User: The target is an SMI1/KNR4 family protein from Bacillota.

Target sequence: MFEDLDKFIAENPEEVLVTGGWTDDKVSELEKQLGIAFREEVKIFMRKYGVLMGYGVEIAACGRNGYSRFVEATLRFRKNGLEKKYIVIEGDGELAYCLNNETGEIVNWGLDNLEVYPEAGSLESFVLAQLEEGKMNW

Starting nanobody, numbered sequentially along the chain: QVQLQESGGGLVQPGGSLRLSCAASGTLSTRGWIGWYRQAPGKERELVASILSGGDIYYAESVEGRFTISRDNVKNTLYLQMNSLKPEDTAMYYCRDNWRRSWGQGTQVTVSS

Here is the predicted structure of the unmutated complex.
């Protein structure tokens, strides 16, 4: 899983940083904080990459210091009405890119209209699209 | 753009210590990462230590427990404290500010009897 992302990382070793993954215990602690069981690909991302950065992109699934933007952002957007099935993986104060924990698809959700729009078919394809766009504009 | 200049390299015996400094001509970035890379003869340049956005610190497995990265935002300086040095740590060491796309020119560290 994540074969295309692994290839991108290997081809861009000076420009893409991954911190490396964490234990199942740490992943379970983050599940407890959100009150949901993560999809297998989310857990694999956290264990395999942790924090992935490059070309202006930062996907902070699970950092070595215990910080998870997935958790922090998800809780913040839930206060504004985001449904519990969504995990925020990237965004700003008004727009969230979310993994649908039931389907594995990526959607965007905004405070301006509170509607869900398709974004990507998978976590991998979303992260790759972000990195490829970032690389093109770097 | 920020200019980066490394110093503090030299010849040291195995088991010794060195402290590398990276002086920046302006404010070191708090986005992306700021870090130390090294390149040994015949090898690719590798990241050995970094401070990420948000403050998290990453070390390569080969140096974890022996090297300590830190920054001084008043002096705009990044440091690498290298303890328990081994011959395999022999390399040119480079400072990098990823967000500002800046590299230093490098400082040589040689660990030899």
């Amino acid at each position: 899983m994540f074969e295309d992302l692994d290839k991108f990382i290997a081809e861009n070793p000076e420009e893409v940083l991954v911190t490396g993954g964490w234990t199942d215990d740490k992943v379970s602690e983050l599940e407890k904080q959100l009150g949901i069981a993560f999809r297998e690909e989310v857990k694999i991302f956290m264990r395999k990459y942790g924090v992935l950065m490059g070309y202006g992109v930062e996907i902070a699934a699970c950092g070595r210091n215990g910080y998870s933007r997935f958790v922090e952002a998800t809780l913040r957007f839930r206060k504004n009405g985001l449904e519990k099935k969504y995990i925020v993986i990237e965004g700003d104060g008004e727009l969230a890119y979310c993994l649908n924990n039931e389907t594995g698809e990526i959607v965007n959700w905004g405070l301006d209209n509170l509607e869900v729009y398709p974004e990507a078919g998978s976590l991998e394809s979303f992260v790759l699209a972000q990195l490829e766009e970032g690389k093109m504009n770097w | 753009q920020v200019q980066l200049q490394e110093s503090g390299g030299g010849l040291v015996q195995p088991g010794g210590s060195l402290r590398l400094s990276c002086a920046a001509s302006g404010t070191l970035s708090t986005r992306g990462w700021i870090g130390w890379y090294r390149q040994a003869p015949g090898k690719e340049r590798e990241l050995v230590a970094s401070i990420l956005s948000g403050g998290d610190i990453y070390y390569a497995e080969s140096v974890e427990g022996r090297f300590t990265i830190s920054r001084d935002n008043v002096k705009n300086t990044l440091y690498l404290q290298m303890n328990s040095l081994k011959p395999e740590d022999t390399a040119m060491y480079y400072c990098r500010d990823n967000w500002r796309r800046s590299w230093g020119q490098g400082t040589q560290v040689t660990v030899s009897s």

Expert: All structures and binding outcomes here come from computational prediction, not measurement.

User: The first trial is Y58G in the binder's CDR2, where Tyr58 rests against the target's Thr19. What happens?

Expert: Computed binding goes down sharply, and the nanobody has no reliable placement on the target. Glycine leaves no side chain to meet Thr19 and may also loosen the backbone.

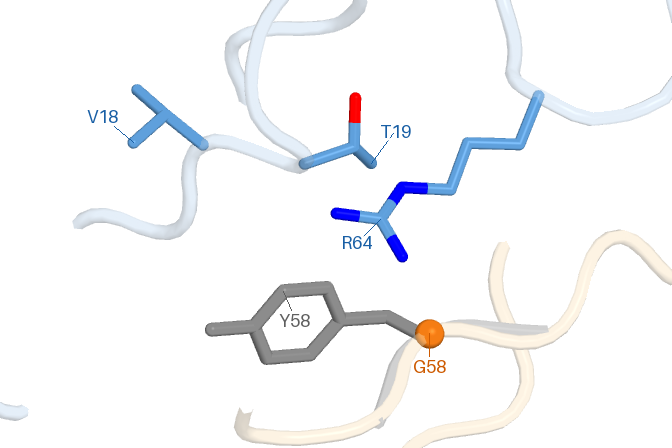
Y58G overlaid on the parent's pose near target Val18, Thr19 and Arg64, with the old side chain gray, the new residue orange and target residues blue. Dashes in these pictures mark polar contacts in a single prediction; the text goes by what most predictions agree on, which may be fewer bonds.

User: What about Y58E, putting glutamate beside the target's Thr19?

Expert: It scores far below the parent sequence, with an uncertain pose. A negative charge may suit this spot poorly, even with the target's Arg64 nearby.

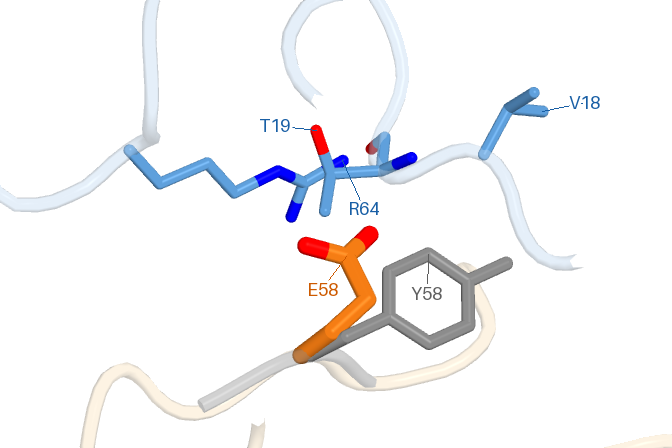
Y58E overlaid on the parent's pose near target Val18, Thr19 and Arg64.

User: In CDR3, Arg101 lies against the target's Trp138. How does R101F fare?

Expert: Predicted affinity falls steeply, and no dependable complex emerges. Phenylalanine could stack with tryptophan in principle, so arginine's reach or positive charge probably matters here.

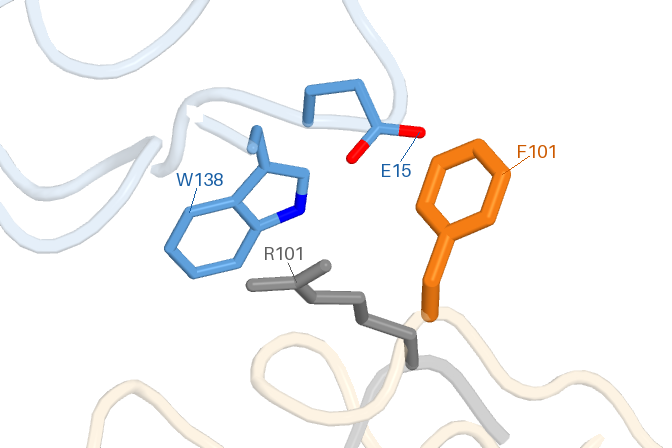
R101F with target Glu15 and Trp138.

User: And G32R, S50R and I57M together? Gly32 in CDR1 grazes the target's Met53, while Ser50 and Ile57 in CDR2 brush its Leu17 and Arg64, respectively.

Expert: The variant comes out far behind in the prediction and lacks a settled pose. Arginines replacing such small residues could crowd the interface, though no single mutation can be blamed.

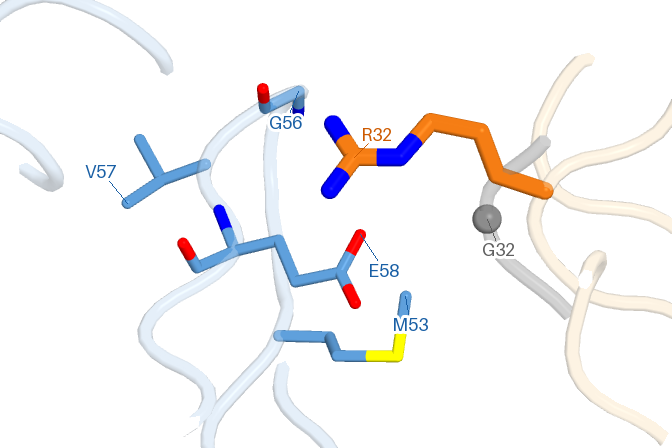
G32R overlaid on the parent's pose near target Met53, Gly56, Val57 and Glu58.

User: What about W33K, S53L and N98Y? Trp33 in CDR1 covers the target's Glu15, Leu17 and Met53. Ser53 in CDR2 hydrogen-bonds to its Glu58, and Asn98 in CDR3 skims its Glu15 and Trp138.

Expert: The modelled interaction gets much weaker, and the docking is unreliable. Losing the tryptophan ring or the serine hydroxyl could explain it, as could tyrosine's bulk, but this trial cannot separate them.

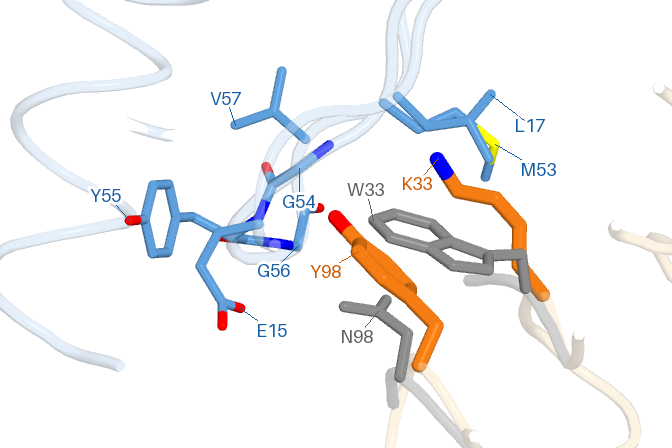
W33K and N98Y overlaid on the parent's pose near target Glu15, Leu17, Met53 and Tyr55.

User: How does Y58N do, replacing the ring against the target's Thr19 with an amide?

Expert: Predicted affinity rises, and this becomes the parent sequence. Asn58 only brushes the target's Val18, Thr19 and Arg64, and the binder's Glu64 loses its salt bridge to that arginine, so the contacts don't explain the gain. A compact, neutral polar side chain may fit more comfortably than tyrosine, while avoiding glycine's flexibility and glutamate's charge.

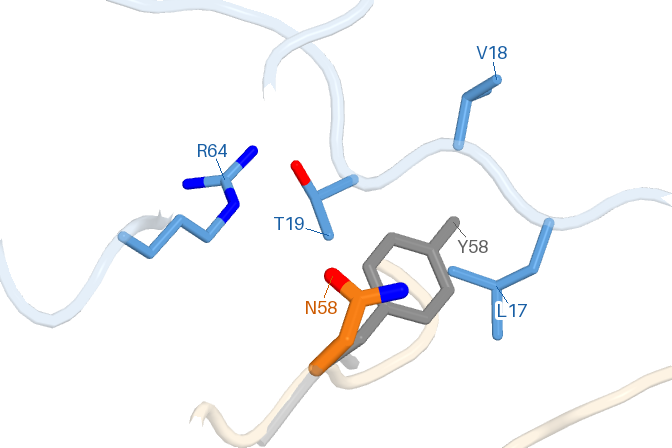
Y58N with target Leu17, Val18, Thr19 and Arg64.

User: Next come S50A, N58H and N98Q, all replacing light contacts: Ser50 with the target's Leu17, Asn58 around its Thr19, and Asn98 with its Glu15 and Trp138.

Expert: This variant scores above the parent sequence, and all three mutations are carried forward. His58 sits against the target's Thr19 and Gln98 against its Trp138, while Ala50 still just grazes Leu17. The binder's framework Trp103 also gains contact with the target's Glu14. Slightly larger polar side chains may fill the gaps better, but the credit belongs to the set.

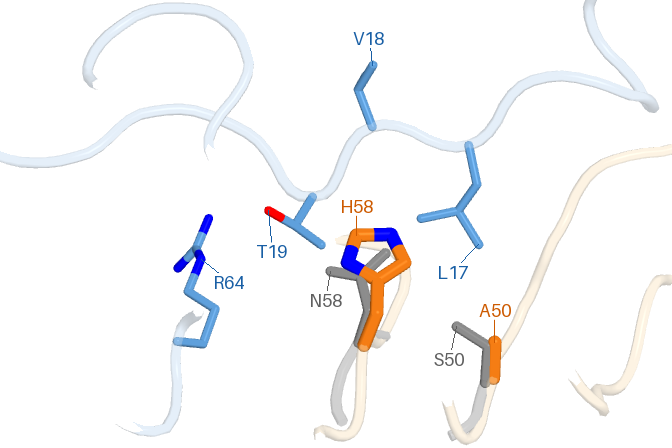
N58H and S50A with target Leu17, Val18, Thr19 and Arg64.

User: Trp33 now spans the target's Glu15, Val16, Leu17, Met53 and Gly54. What does W33Y do?

Expert: Computed binding goes down a long way, leaving the pose in doubt. Tyrosine's single ring probably cannot cover this broad patch as tryptophan's fused rings do.

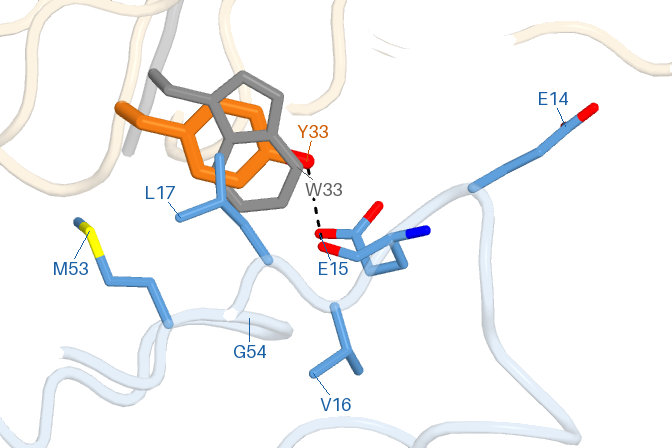
W33Y with target Glu15, Val16, Leu17, Met53 and Gly54.

User: Leu52 in CDR2 nestles against the target's Leu17 and Met53. What about L52Q?

Expert: It comes out well behind in the prediction, without a trustworthy pose. Those target side chains are hydrophobic, so a polar amide likely gives up its water with little in return.

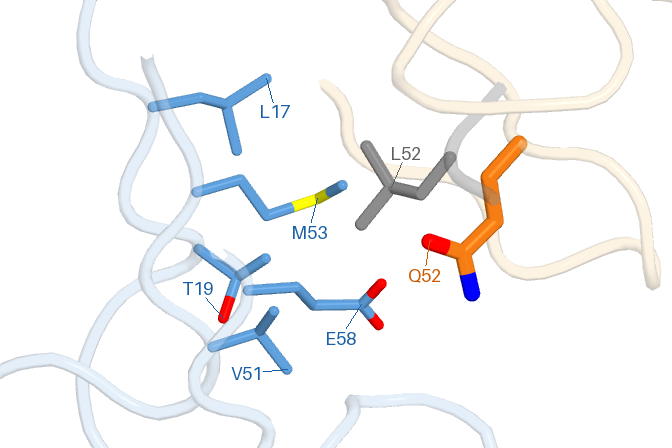
L52Q overlaid on the parent's pose near target Leu17, Val51 and Met53.

User: Asp56 in CDR2 hydrogen-bonds to the backbone of the target's Arg64 and Asn65 and leans on Asn65. How does D56S compare?

Expert: The modelled interaction gets weaker. Ser56 keeps no consistent contact with the target. Aspartate's carboxylate is well suited to accepting hydrogen bonds from backbone NH groups, and serine is probably too short to substitute.

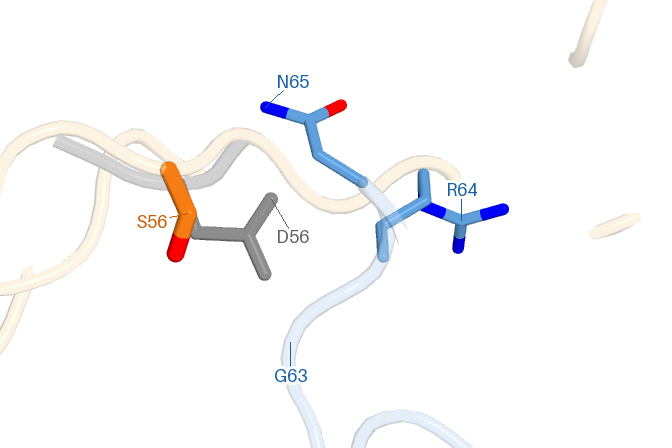
D56S with target Gly63, Arg64 and Asn65.

User: What about L52W, S53E and W99G? Leu52 meets the target's Leu17 and Met53, Ser53 bonds to its Glu58, and Trp99 in CDR3 lies against its Gly56 and Trp138.

Expert: Predicted affinity falls heavily, and the nanobody finds no convincing position. Tryptophan may overfill leucine's space, the new glutamate may repel the target's Glu58, and glycine may loosen CDR3. Their individual shares are unknown.

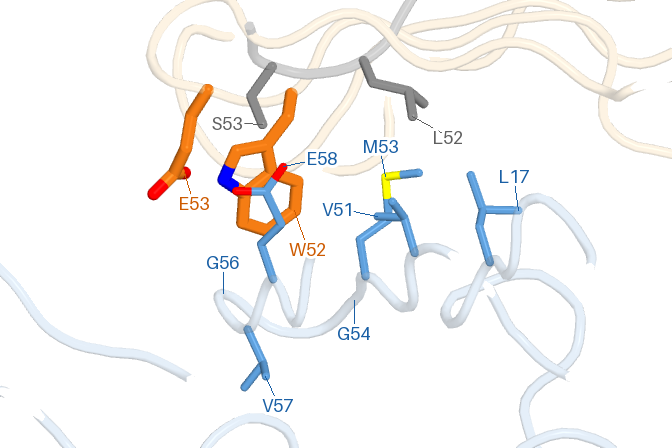
L52W and S53E with target Leu17, Met53 and Glu58.

User: Gln98 rests on the target's Trp138. What happens with Q98L?

Expert: The variant scores far below the parent sequence, and its placement is uncertain. Leucine might seem a natural partner for tryptophan, but its branched, nonpolar tip may fit poorly so near the target's Glu15.

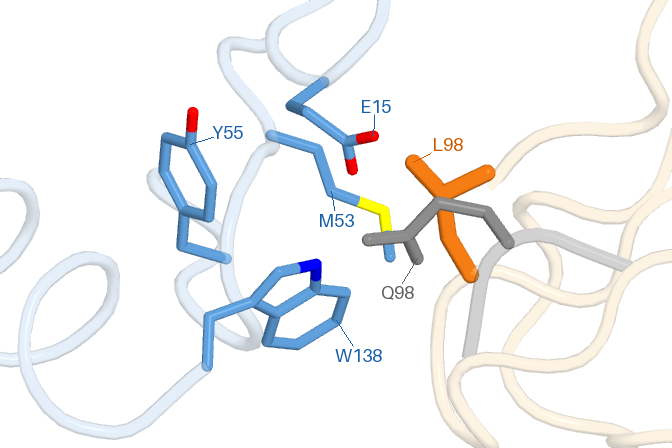
Q98L with target Glu15, Met53, Tyr55 and Trp138.

User: Now take D56I, R96L and R101Y. Asp56 bonds to the target's backbone at Arg64 and Asn65, and Arg101 contacts its Trp138. Arg96 in CDR3 hydrogen-bonds to the backbone of the target's Glu14 and forms a salt bridge with its Glu15.

Expert: Computed binding goes down greatly. Ile56 now meets the target's Tyr67, Leu96 merely grazes Glu14, and Tyr101 hydrogen-bonds to Glu15. The binder's Gln98 also loses contact with Trp138. The new contacts probably cannot replace the salt bridge and backbone bonds, though no mutation is isolated.

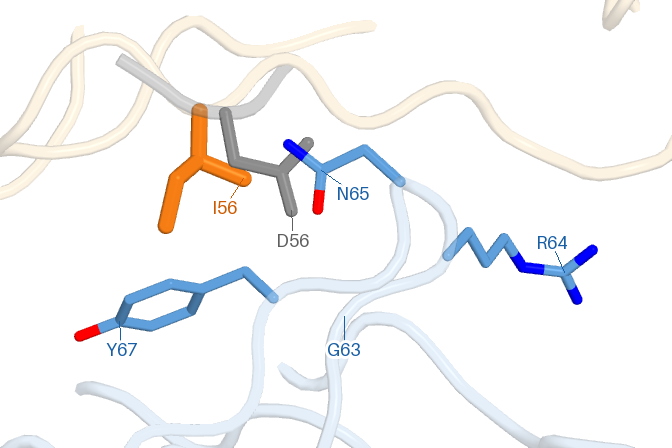
D56I with target Gly63, Arg64, Asn65 and Tyr67.

User: And Q98W, replacing the glutamine against the target's Trp138?

Expert: The modelled interaction gets far weaker. Yet Trp98 hydrogen-bonds to both the backbone and side chain of the target's Glu15 and touches Gly54, Tyr55 and Trp138. These contacts don't explain the loss, and they show that touching more of the target need not help. Like leucine, tryptophan may have the wrong shape for this spot.

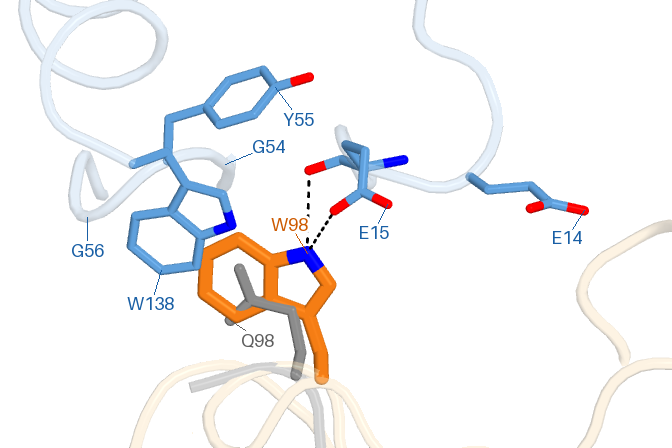
Q98W with target Glu15, Gly54, Tyr55 and Trp138.

User: How about W33F, W99Y and R101Q? Trp33 covers the patch around the target's Leu17 and Met53, Trp99 touches its Gly56 and Trp138, and Arg101 also meets Trp138.

Expert: Together they come out far behind in the prediction, with no clear binding arrangement. Two rings shrink and a positive charge disappears, so several causes are possible.

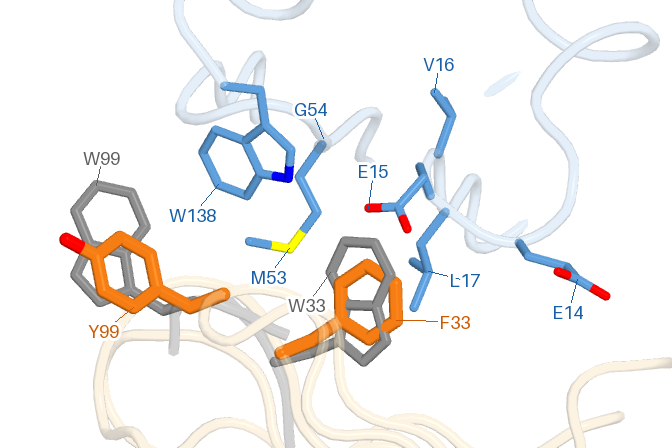
W33F and W99Y with target Glu15, Leu17, Met53 and Trp138.

User: What does W99D do alone, replacing the ring against the target's Gly56 and Trp138?

Expert: Computed binding stays about level, and the parent sequence is kept. Asp99 makes only glancing contact with Trp138. The ring apparently adds little overall, which suggests that losing it was not the main problem in the combined trials.

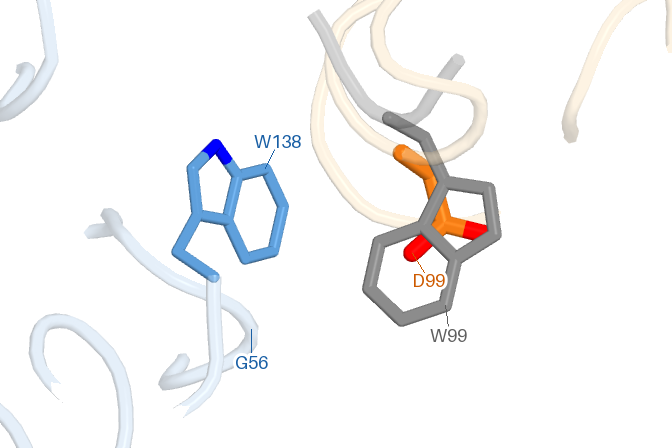
W99D with target Gly56 and Trp138.

User: Arg100 in CDR3 has no lasting contact with the target. What about R100E?

Expert: Predicted affinity rises, and the mutation joins the parent sequence. Glu100 has no lasting target contact either, so direct interactions don't explain the gain. Reversing the charge near the binder's Arg96 and Arg101 might steady the loop.

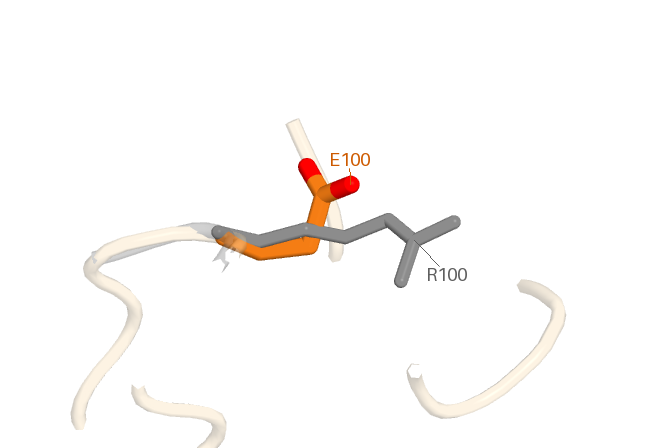
R100E, with no target residue close enough to be drawn.

User: And W33F alone, where Trp33 covers the target's Glu15, Val16, Leu17, Met53 and Gly54?

Expert: It scores far below the parent sequence. Phe33 keeps Glu15, Leu17 and Met53 but loses Val16 and Gly54. The binder's Tyr37 gains contact with the target's Glu14, while Arg96 loses its hydrogen bond to that residue's backbone. As with tyrosine, a single ring seems too small.

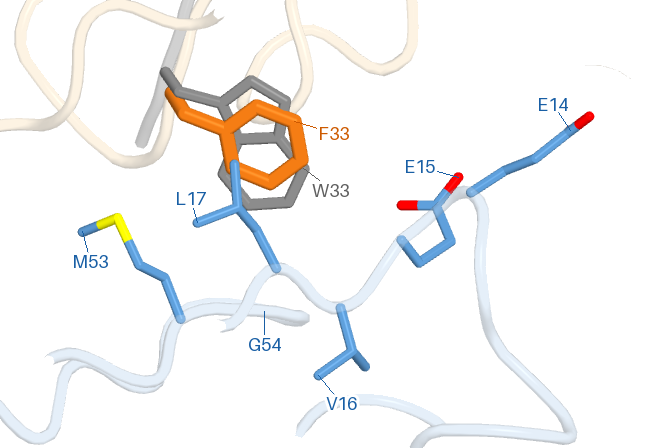
W33F with target Glu14, Glu15, Val16, Leu17, Met53 and Gly54.

User: Which design is best overall?

Expert: The one carrying S50A, Y58H, N98Q and R100E. Its computed binding is far above the start's, and its interface is predicted with confidence.

Final sequence: QVQLQESGGGLVQPGGSLRLSCAASGTLSTRGWIGWYRQAPGKERELVAAILSGGDIHYAESVEGRFTISRDNVKNTLYLQMNSLKPEDTAMYYCRDQWERSWGQGTQVTVSS

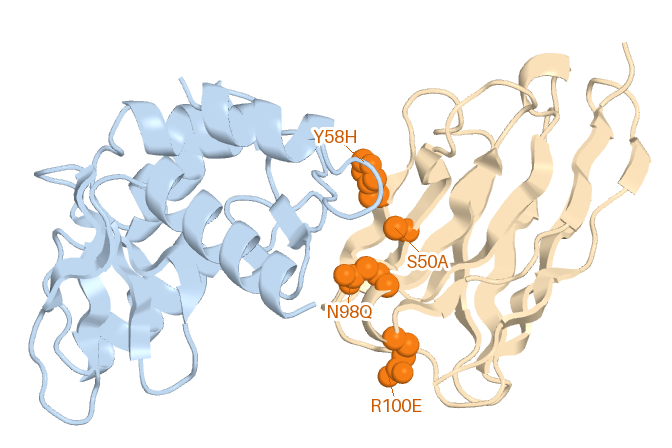
The final complex, with the target pale blue, the binder pale orange and side chains that differ from the start as orange spheres.

User: What does this target want from a binder?

Expert: The predictions favor broad hydrophobic cover over the target's Leu17 and Met53, from tryptophan at binder position 33 and leucine at 52, with framework Leu47 alongside.

Polar contacts surround that patch. The binder's Asp56 holds the target's backbone at Arg64 and Asn65, where serine does less well. The modelled complex also pairs the binder's Ser53 with the target's Glu58, Arg96 with Glu14 and Glu15, Arg45 with Glu14, and Glu64 with Arg64, though these are not tested individually.

Beside the target's Thr19, the predictions favor a modest polar residue at binder position 58, either asparagine or, with its accompanying mutations, histidine. Against the target's Trp138, they favor keeping the binder's Gln98 and Arg101. Position 99 tolerates aspartate, and 100 prefers glutamate to arginine.

The binder changes to avoid, for their large predicted cost, are smaller rings at 33, glutamine at 52, glycine or glutamate at 58, leucine or tryptophan at 98, and phenylalanine at 101.